# Shaping a minibinder for the ribonuclease P protein

The target was the protein component of ribonuclease P from Actinomycetes, part of the enzyme that trims precursor tRNAs. Its site comprised an exposed strand edge, neighboring hydrophobic side chains and an arginine-rich helix.

Target sequence: MLPEAARLRDPESFRTTTRRGRRAGSRTLVVHLATGAAVDSAPAPVLPARVGFVVSKAVGNAVIRNRVKRRLRHLAREQLTALPGSAVLVVRALPAAAEASYEELGADLTRSLQRVLS

Starting binder, 92 residues: DEEVEWLSIAMRMVDGKVEILIFLEMAIKNFNLDVLEDLLDIAKLEKEDVEKAIGEKVKETYVIIYLIDKNGNVLKLTYTIEELEEVVKKLQ

Here is the predicted structure of the unmutated complex.
Amino acid sequence: MLPEAARLRDPESFRTTTRRGRRAGSRTLVVHLATGAAVDSAPAPVLPARVGFVVSKAVGNAVIRNRVKRRLRHLAREQLTALPGSAVLVVRALPAAAEASYEELGADLTRSLQRVLS
Amino acid sequence: DEEVEWLSIAMRMVDGKVEILIFLEMAIKNFNLDVLEDLLDIAKLEKEDVEKAIGEKVKETYVIIYLIDKNGNVLKLTYTIEELEEVVKKLQ
């Protein structure tokens, strides 16, 4: 029997962020951002902004999806310091992400983040 | 059918020093040595990239695996990079 604490924090954070968070889309990706009261668990005394990456099978085969995830991890890490404390960010790749340049993904991420932070 | 992978970076003050922690989290449904090797590789790359970007050593990198059985029950497994290396080595 699995303990209650093993009930997934990350799936819960994902659902909360996508349902209650602010949303902005671009050609290559969609972001969802939850801050403050929408993110209620803070197990650490320090700000851990958290980023989830969603790359569905519509984006491509496993090789393509892993490449897209890797690029989004790198890009999103650079943005973590700009996020409010206890923020949860979800970055969902759209099919166009498979063909986009690294620079295009970065620009789309930055613009989409600016919209949900403002 | 979506795959979600989480990355968190925390900074905290301990004894007057900044400690940087990385958390890489993923839900999986089936035991798979290839997945564990992939997570280990990702964790090492993230540690290196974070250390390069921030200019500080990462105190610890945690790989958190949510193992989901056929009934939807979840087991949470938490490894450091070194612990996950050990697990992968034993399974080879």

The binder's first strand paired with the target's strand edge, and its first helix lay against the target's arginines. Every structure and outcome here reflects a computer model's picture of the interface rather than a laboratory measurement. Each step made several swaps in the parent sequence, the best binder up to that point, and was judged against it. Residues belong to the binder unless marked as the target's.

## The first strand and its neighbors

The first step combined Trp6Leu and Glu25Arg. Trp6 had rested on a patch including target Phe14, Val51 and Val88, while Glu25 formed a salt bridge with target Arg9. The calculation disfavored the pair and gave no reliable pose. Leucine may have underfilled the patch, and arginine may have repelled target Arg9.

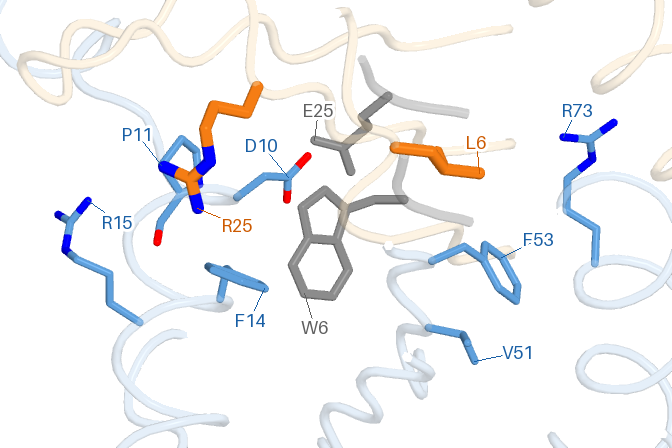
Trp6Leu and Glu25Arg overlaid on the parent's pose, with old side chains gray, new ones orange and target residues, including Phe14 and Val51, blue. Each close-up shows one of several predicted models, with close polar atoms joined by dashes; the text counts only contacts that most of the models share.

Next came Glu5Leu, Leu7Ala and Val74Ala. Glu5 and Leu7 had made backbone hydrogen bonds with target Phe53 and Val51, their side chains meeting target Arg73 and Phe53, respectively; Val74 had no steady contact. The predicted effect was negative, and the binder's placement was uncertain. Losing a salt bridge and hydrophobic bulk may have undermined the strand pairing.

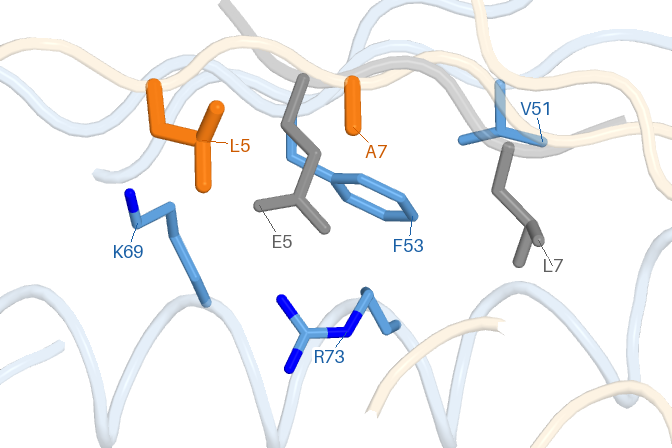
Glu5Leu and Leu7Ala overlaid on the parent's pose, near target Val51, Phe53 and Arg73.

Val4Ile and Ala10Gln altered a valine lying against target Val54 and an alanine grazing target Pro48. Predicted affinity was essentially unchanged, and the parent sequence stayed. Isoleucine preserves valine's branched, nonpolar character, but no dependable pose was available to explain the tolerance.

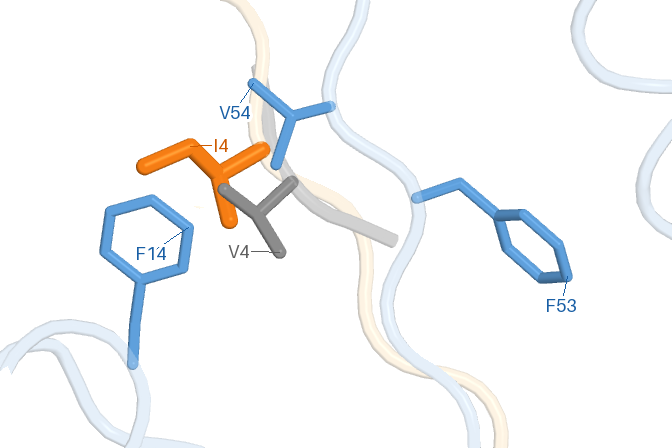
Val4Ile beside target Phe14, Phe53 and Val54.

Another step joined Glu5Leu, Trp6Asn and Glu25Asp, changing the residues that met target Arg73, the Phe14 patch and Arg9, respectively. The modelled interaction got weaker, with no trustworthy geometry. Small, polar asparagine was plausibly a poor substitute for an indole ring, though either glutamate swap could have contributed.

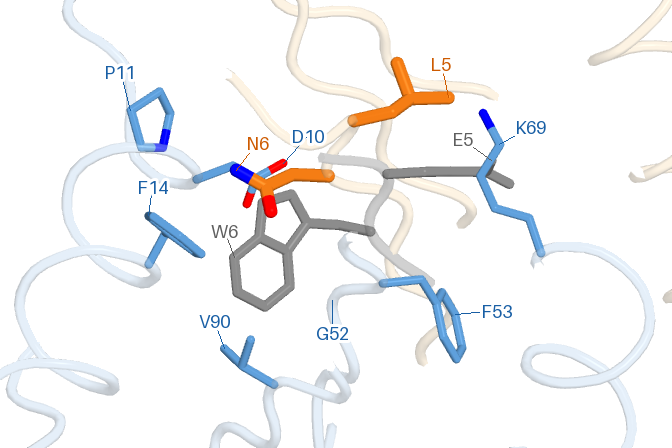
Trp6Asn and Glu5Leu superimposed on the parent's pose, with target Phe14, Phe53 and Lys69.

Glu5Leu was then combined with Glu46Gln and Tyr66Leu. Both glutamates had formed salt bridges with target Arg73, Glu46 also reached target Arg77, and Tyr66 leaned on target Asp10. This set was computed to be unfavorable. Its contacts were unresolved, but removing two negative charges may have reduced attraction to the basic helix.

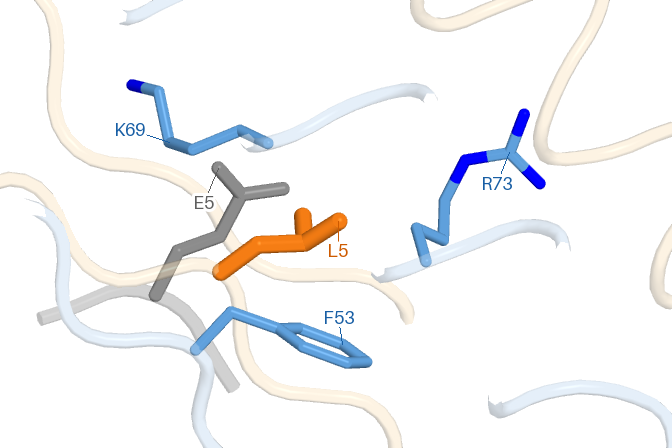
Glu5Leu near target Phe53, Lys69 and Arg73.

The following step made Glu5Arg, Arg12Ile and Ile42Met. Glu5 had paired with target Arg73, which Ile42 only brushed, and Arg12 lay against target Val46. Predicted affinity fell. The binder could not be placed with confidence, although repulsion between Arg5 and target Arg73 was a reasonable suspicion.

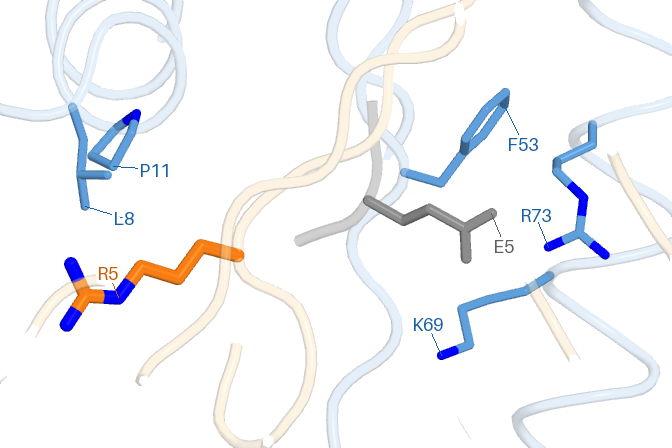
Glu5Arg laid onto the parent's pose, near target Phe53, Lys69 and Arg73.

Ser8Tyr, Ala10Met and Glu25Ser came together. Ser8 and Ala10 had skimmed the target stretch from Pro48 to Arg50, while Glu25 bridged to target Arg9. The variant was disfavored by the calculation and lacked a clear pose. Crowding along the strand or loss of the salt bridge could have been responsible.

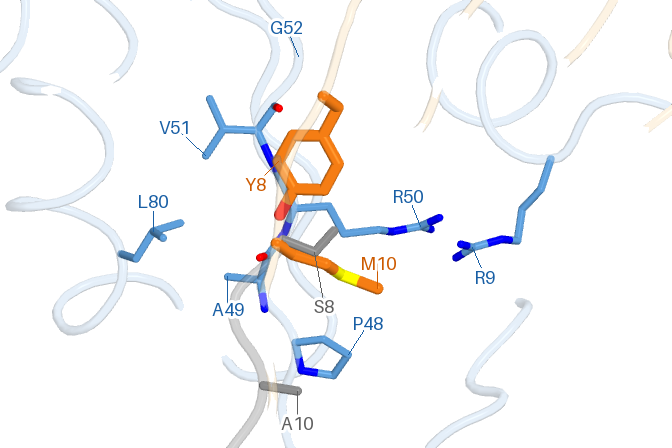
Ser8Tyr and Ala10Met overlaid on the parent's pose, beside target Pro48, Ala49 and Arg50.

Glu2Arg, Ile9Phe and Leu75Gln followed. Glu2 had formed a salt bridge with target Arg92, Ile9 sat against target Arg77 and Leu80, and Leu75 had no lasting contact. The predicted effect was negative. With the pose uncertain, charge repulsion at position 2 and excess bulk at position 9 remained only possibilities.

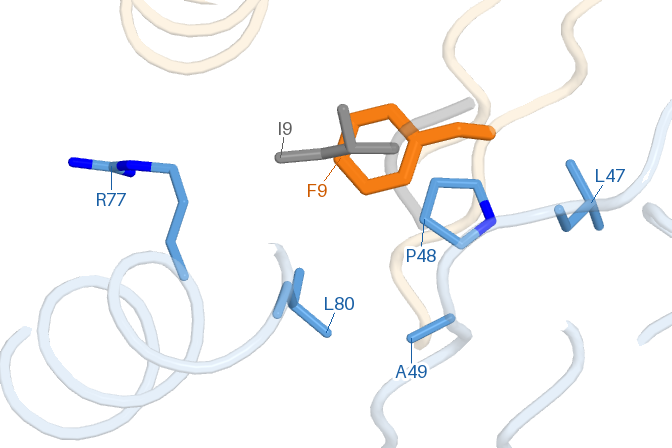
Ile9Phe near target Pro48, Arg77 and Leu80.

The next step introduced Leu7Tyr, Asn73Arg and Leu75Phe. Leu7 had bonded to the backbone of target Val51 and touched target Phe53; the other two, on the fourth strand, made no steady contact. Predicted affinity rose sharply, and this became the parent sequence.

In a shifted pose, Tyr7 kept the backbone bond and contacted target Val51, Phe53, Arg73 and Leu80. Ser8 gained a hydrogen bond to the backbone of target Ala49, while Glu3 lost its salt bridges to target Arg65 and Lys69. Fuller packing may have helped, but so might the fourth-strand swaps, which still lacked steady target contacts and could have acted through the binder's fold.

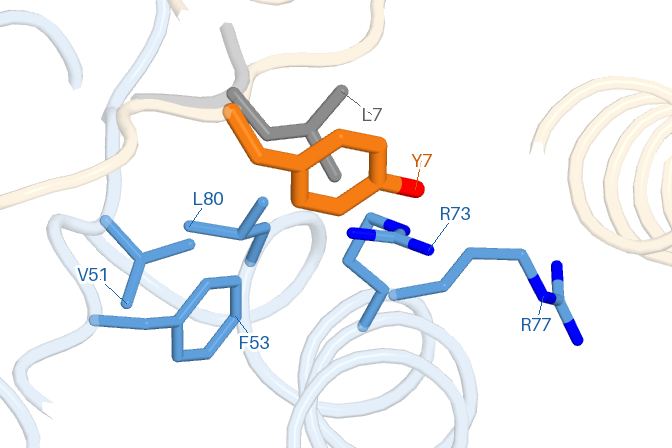
Leu7Tyr among target Val51, Phe53, Arg73 and Leu80.

## The basic helix and the loop around target Arg9

Ile22Val, Leu45Glu and Ile68Tyr were tried on this parent. Ile22 had no regular target partner, Leu45 grazed target His74 and Arg77, and Ile68 touched target Ala5 and Arg9. The calculation favored the set, and all three were carried forward. Glu45 formed a salt bridge with target Arg77, Tyr68 lay against target Arg9, and Glu5 switched its salt bridge from target Lys69 to Arg73. An added acid facing the basic helix was a plausible contributor.

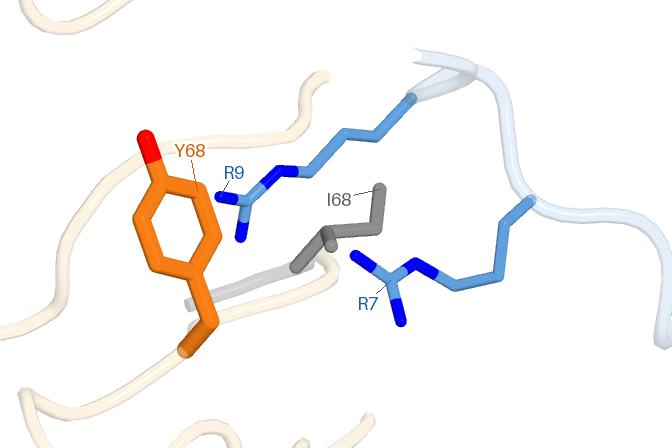
Ile68Tyr beside target Arg7 and Arg9, with the old binder laid onto the new pose.

Then came Glu2Asp, Asp38Met and Glu45Gly. Glu2 had touched target Val54, Asp38 made a salt bridge with target Arg73 and a hydrogen bond with target His74, and Glu45 paired with target Arg77. The modelled interaction got much weaker. Met38 merely rested on target Arg73 and Gly45 hardly reached target Arg77. Losing these charge pairs probably outweighed the bridge that Asp2 gained to target Arg92.

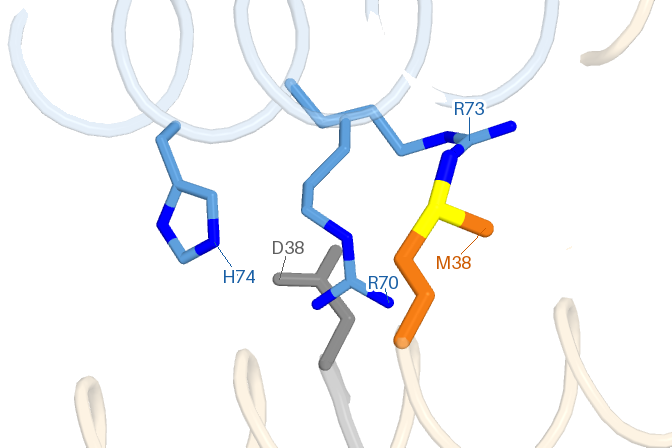
Asp38Met facing target Arg70, Arg73 and His74.

Glu25Gln was paired with Glu46Ile. In this parent, Glu25 had bridged to target Arg7 and hydrogen-bonded to the backbone of target Leu8 and Arg9, while Glu46 bridged to target Arg77. The predicted effect was strongly negative. Both salt bridges vanished: Gln25 retained the backbone bond only to target Arg9, and Ile46 simply lay against target Arg77. Packing apparently could not replace the polar interactions, though the two swaps' shares were unknown.

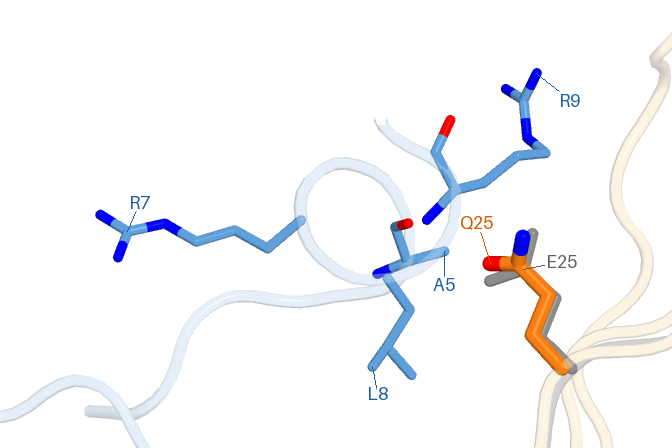
Glu25Gln beside target Ala5, Arg7, Leu8 and Arg9.

## Side chains along the paired strands

A further step made Glu3His, Glu5Asp and Tyr66Glu. Glu3 had lightly touched target Phe53 and Val54, Glu5 met target Phe53 and Arg73, and Tyr66 rested on target Arg7. Predicted affinity fell steeply. The pose moved, and Asp5 kept its backbone bond but paired with target Lys69 instead of Arg73; His3 and Glu66 made only glancing contacts. Reach, as well as charge, may have mattered at position 5, as may the lost ring at position 66.

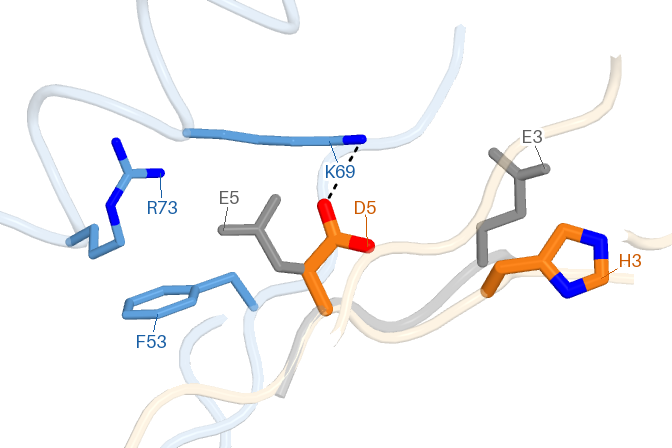
Glu5Asp and Glu3His near target Phe53, Lys69 and Arg73.

Val4Met, Trp6Phe and Ile42Thr were tested next. Val4 had contacted target Phe14, Gly52 and Val54, Trp6 covered its broad patch, and Ile42 touched target His74. The combination was computed to be highly unfavorable. Phe6 still reached target Phe14 but missed target Arg50, Val51 and Val88, Met4 lost target Gly52, and Thr42 only skimmed the helix. Reduced hydrophobic coverage was a likely cost, despite new contacts from Glu3.

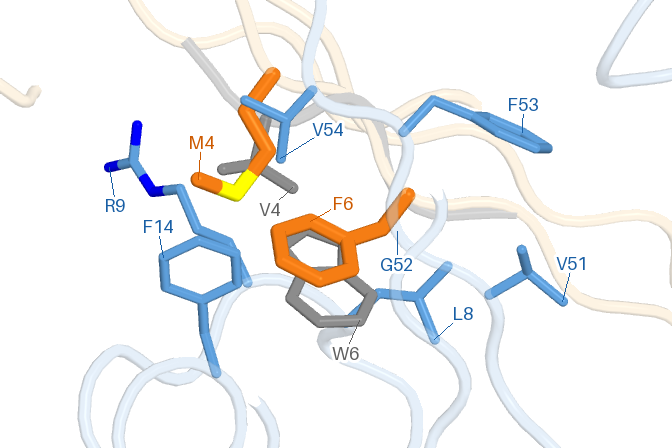
Trp6Phe and Val4Met among target Leu8, Phe14, Val51 and Val54.

Tyr7Leu and Glu46Gln followed. Tyr7 had lain between target Phe53 and the helix, hydrogen-bonding to the backbone of target Arg73, while Glu46 bridged to target Arg77. The modelled interaction got stronger, and both swaps entered the parent sequence.

Leu7 still touched target Phe53, Arg73 and Leu80, and Gln46 hydrogen-bonded to target Arg77. Glu3 gained a backbone bond with target Val55 and a salt bridge with target Arg65, so longer strand pairing may have helped. Tyrosine was evidently unnecessary for preserving the earlier predicted gain. Glu46Gln had also appeared in a disfavored set, showing why a group's outcome cannot be assigned to each member.

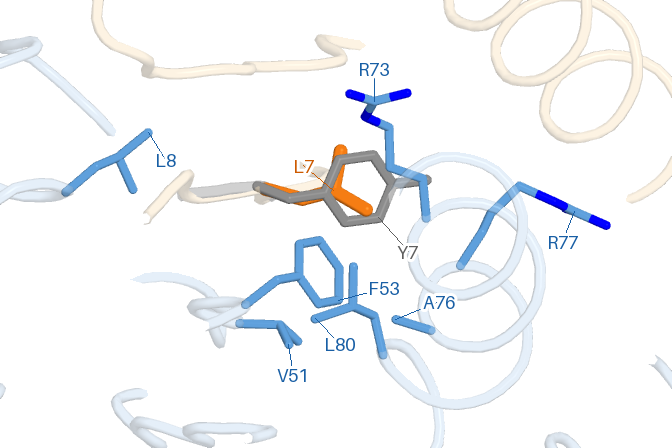
Tyr7Leu among target Phe53, Arg73, Ala76 and Leu80.

## The second strand and the target's N-terminal segment

Glu25Asp was combined with Asn32Ile. Glu25 had nestled against target Ala5, Leu8 and Arg9, bonding to the backbone of the last, while Asn32 brushed target Asn66. The calculation strongly disfavored the pair. Asp25 gained a salt bridge with target Arg9 but lost the backbone bond and wider packing, and Ile32 had no steady partner. Glu3 also lost its pairing with target Val55. Aspartate may have been too short to fit the loop as glutamate did.

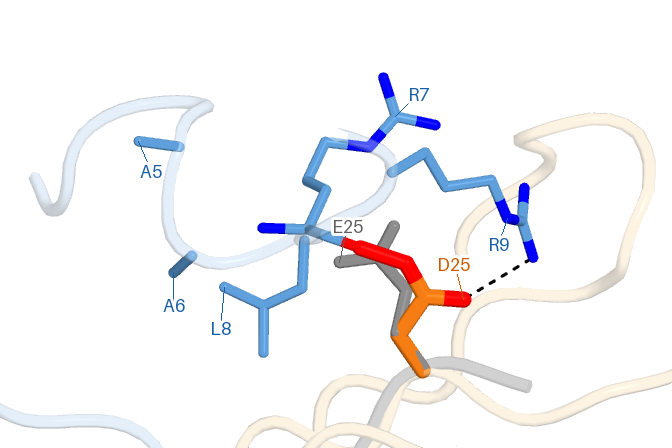
Glu25Asp beside the target segment from Ala5 to Arg9.

Glu3Gln and Glu25Leu changed the same loop contact along with Glu3, which had bonded to target Val55 and bridged to target Arg65 and Lys69. Predicted affinity fell. Leu25 preserved the packing without the hydrogen bond, and Gln3 only grazed target Phe53. Lost polar contacts at either position could explain the decline.

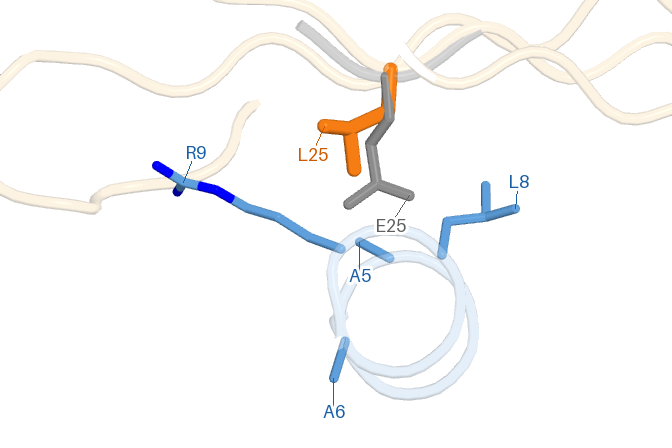
Glu25Leu beside target Ala5, Leu8 and Arg9.

## The whole interface

The best design was the parent sequence produced by Tyr7Leu and Glu46Gln, which the calculation favored far above the start. It carried Ile22Val, Leu45Glu, Glu46Gln, Ile68Tyr, Asn73Arg and Leu75Phe, with position 7 back at leucine, and its interface was predicted with confidence.

Final binder: DEEVEWLSIAMRMVDGKVEILVFLEMAIKNFNLDVLEDLLDIAKEQKEDVEKAIGEKVKETYVIIYLYDKNGRVFKLTYTIEELEEVVKKLQ

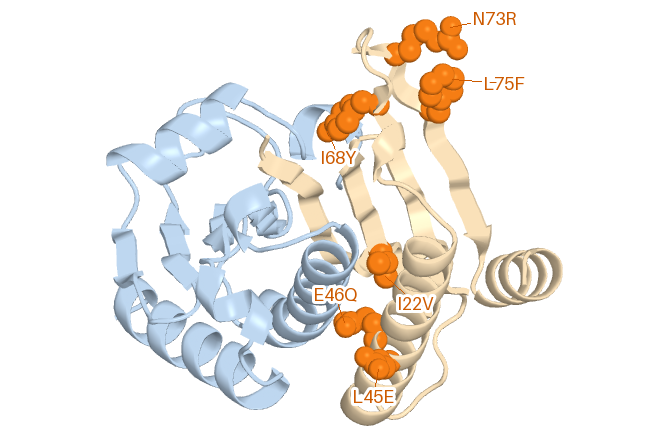
The final complex, with the target pale blue, the binder pale orange and side chains that differ from the start as orange spheres.

The predictions favored a first strand whose backbone paired with target Val55, Phe53 and Val51 through positions 3, 5 and 7. They favored tryptophan at 6 to span the hydrophobic patch, leucine or tyrosine at 7, and branched nonpolar residues at 4 and 9. Around this core, they favored glutamates at 2, 3 and 5 facing basic target residues, and acids at 38, 45 and 49 along the target's helix, supported by isoleucine at 42 and a hydrogen-bonding residue at 46. At 25, glutamate offered both the reach and the polarity to meet the backbone of target Arg9.

Because swaps always came in groups, the cautions remained inferences. The predictions argued against shrinking Trp6, replacing Glu5 or Glu25 even with aspartate, putting nonpolar residues in place of the helix's acids, and pointing positive charges at this arginine-rich surface.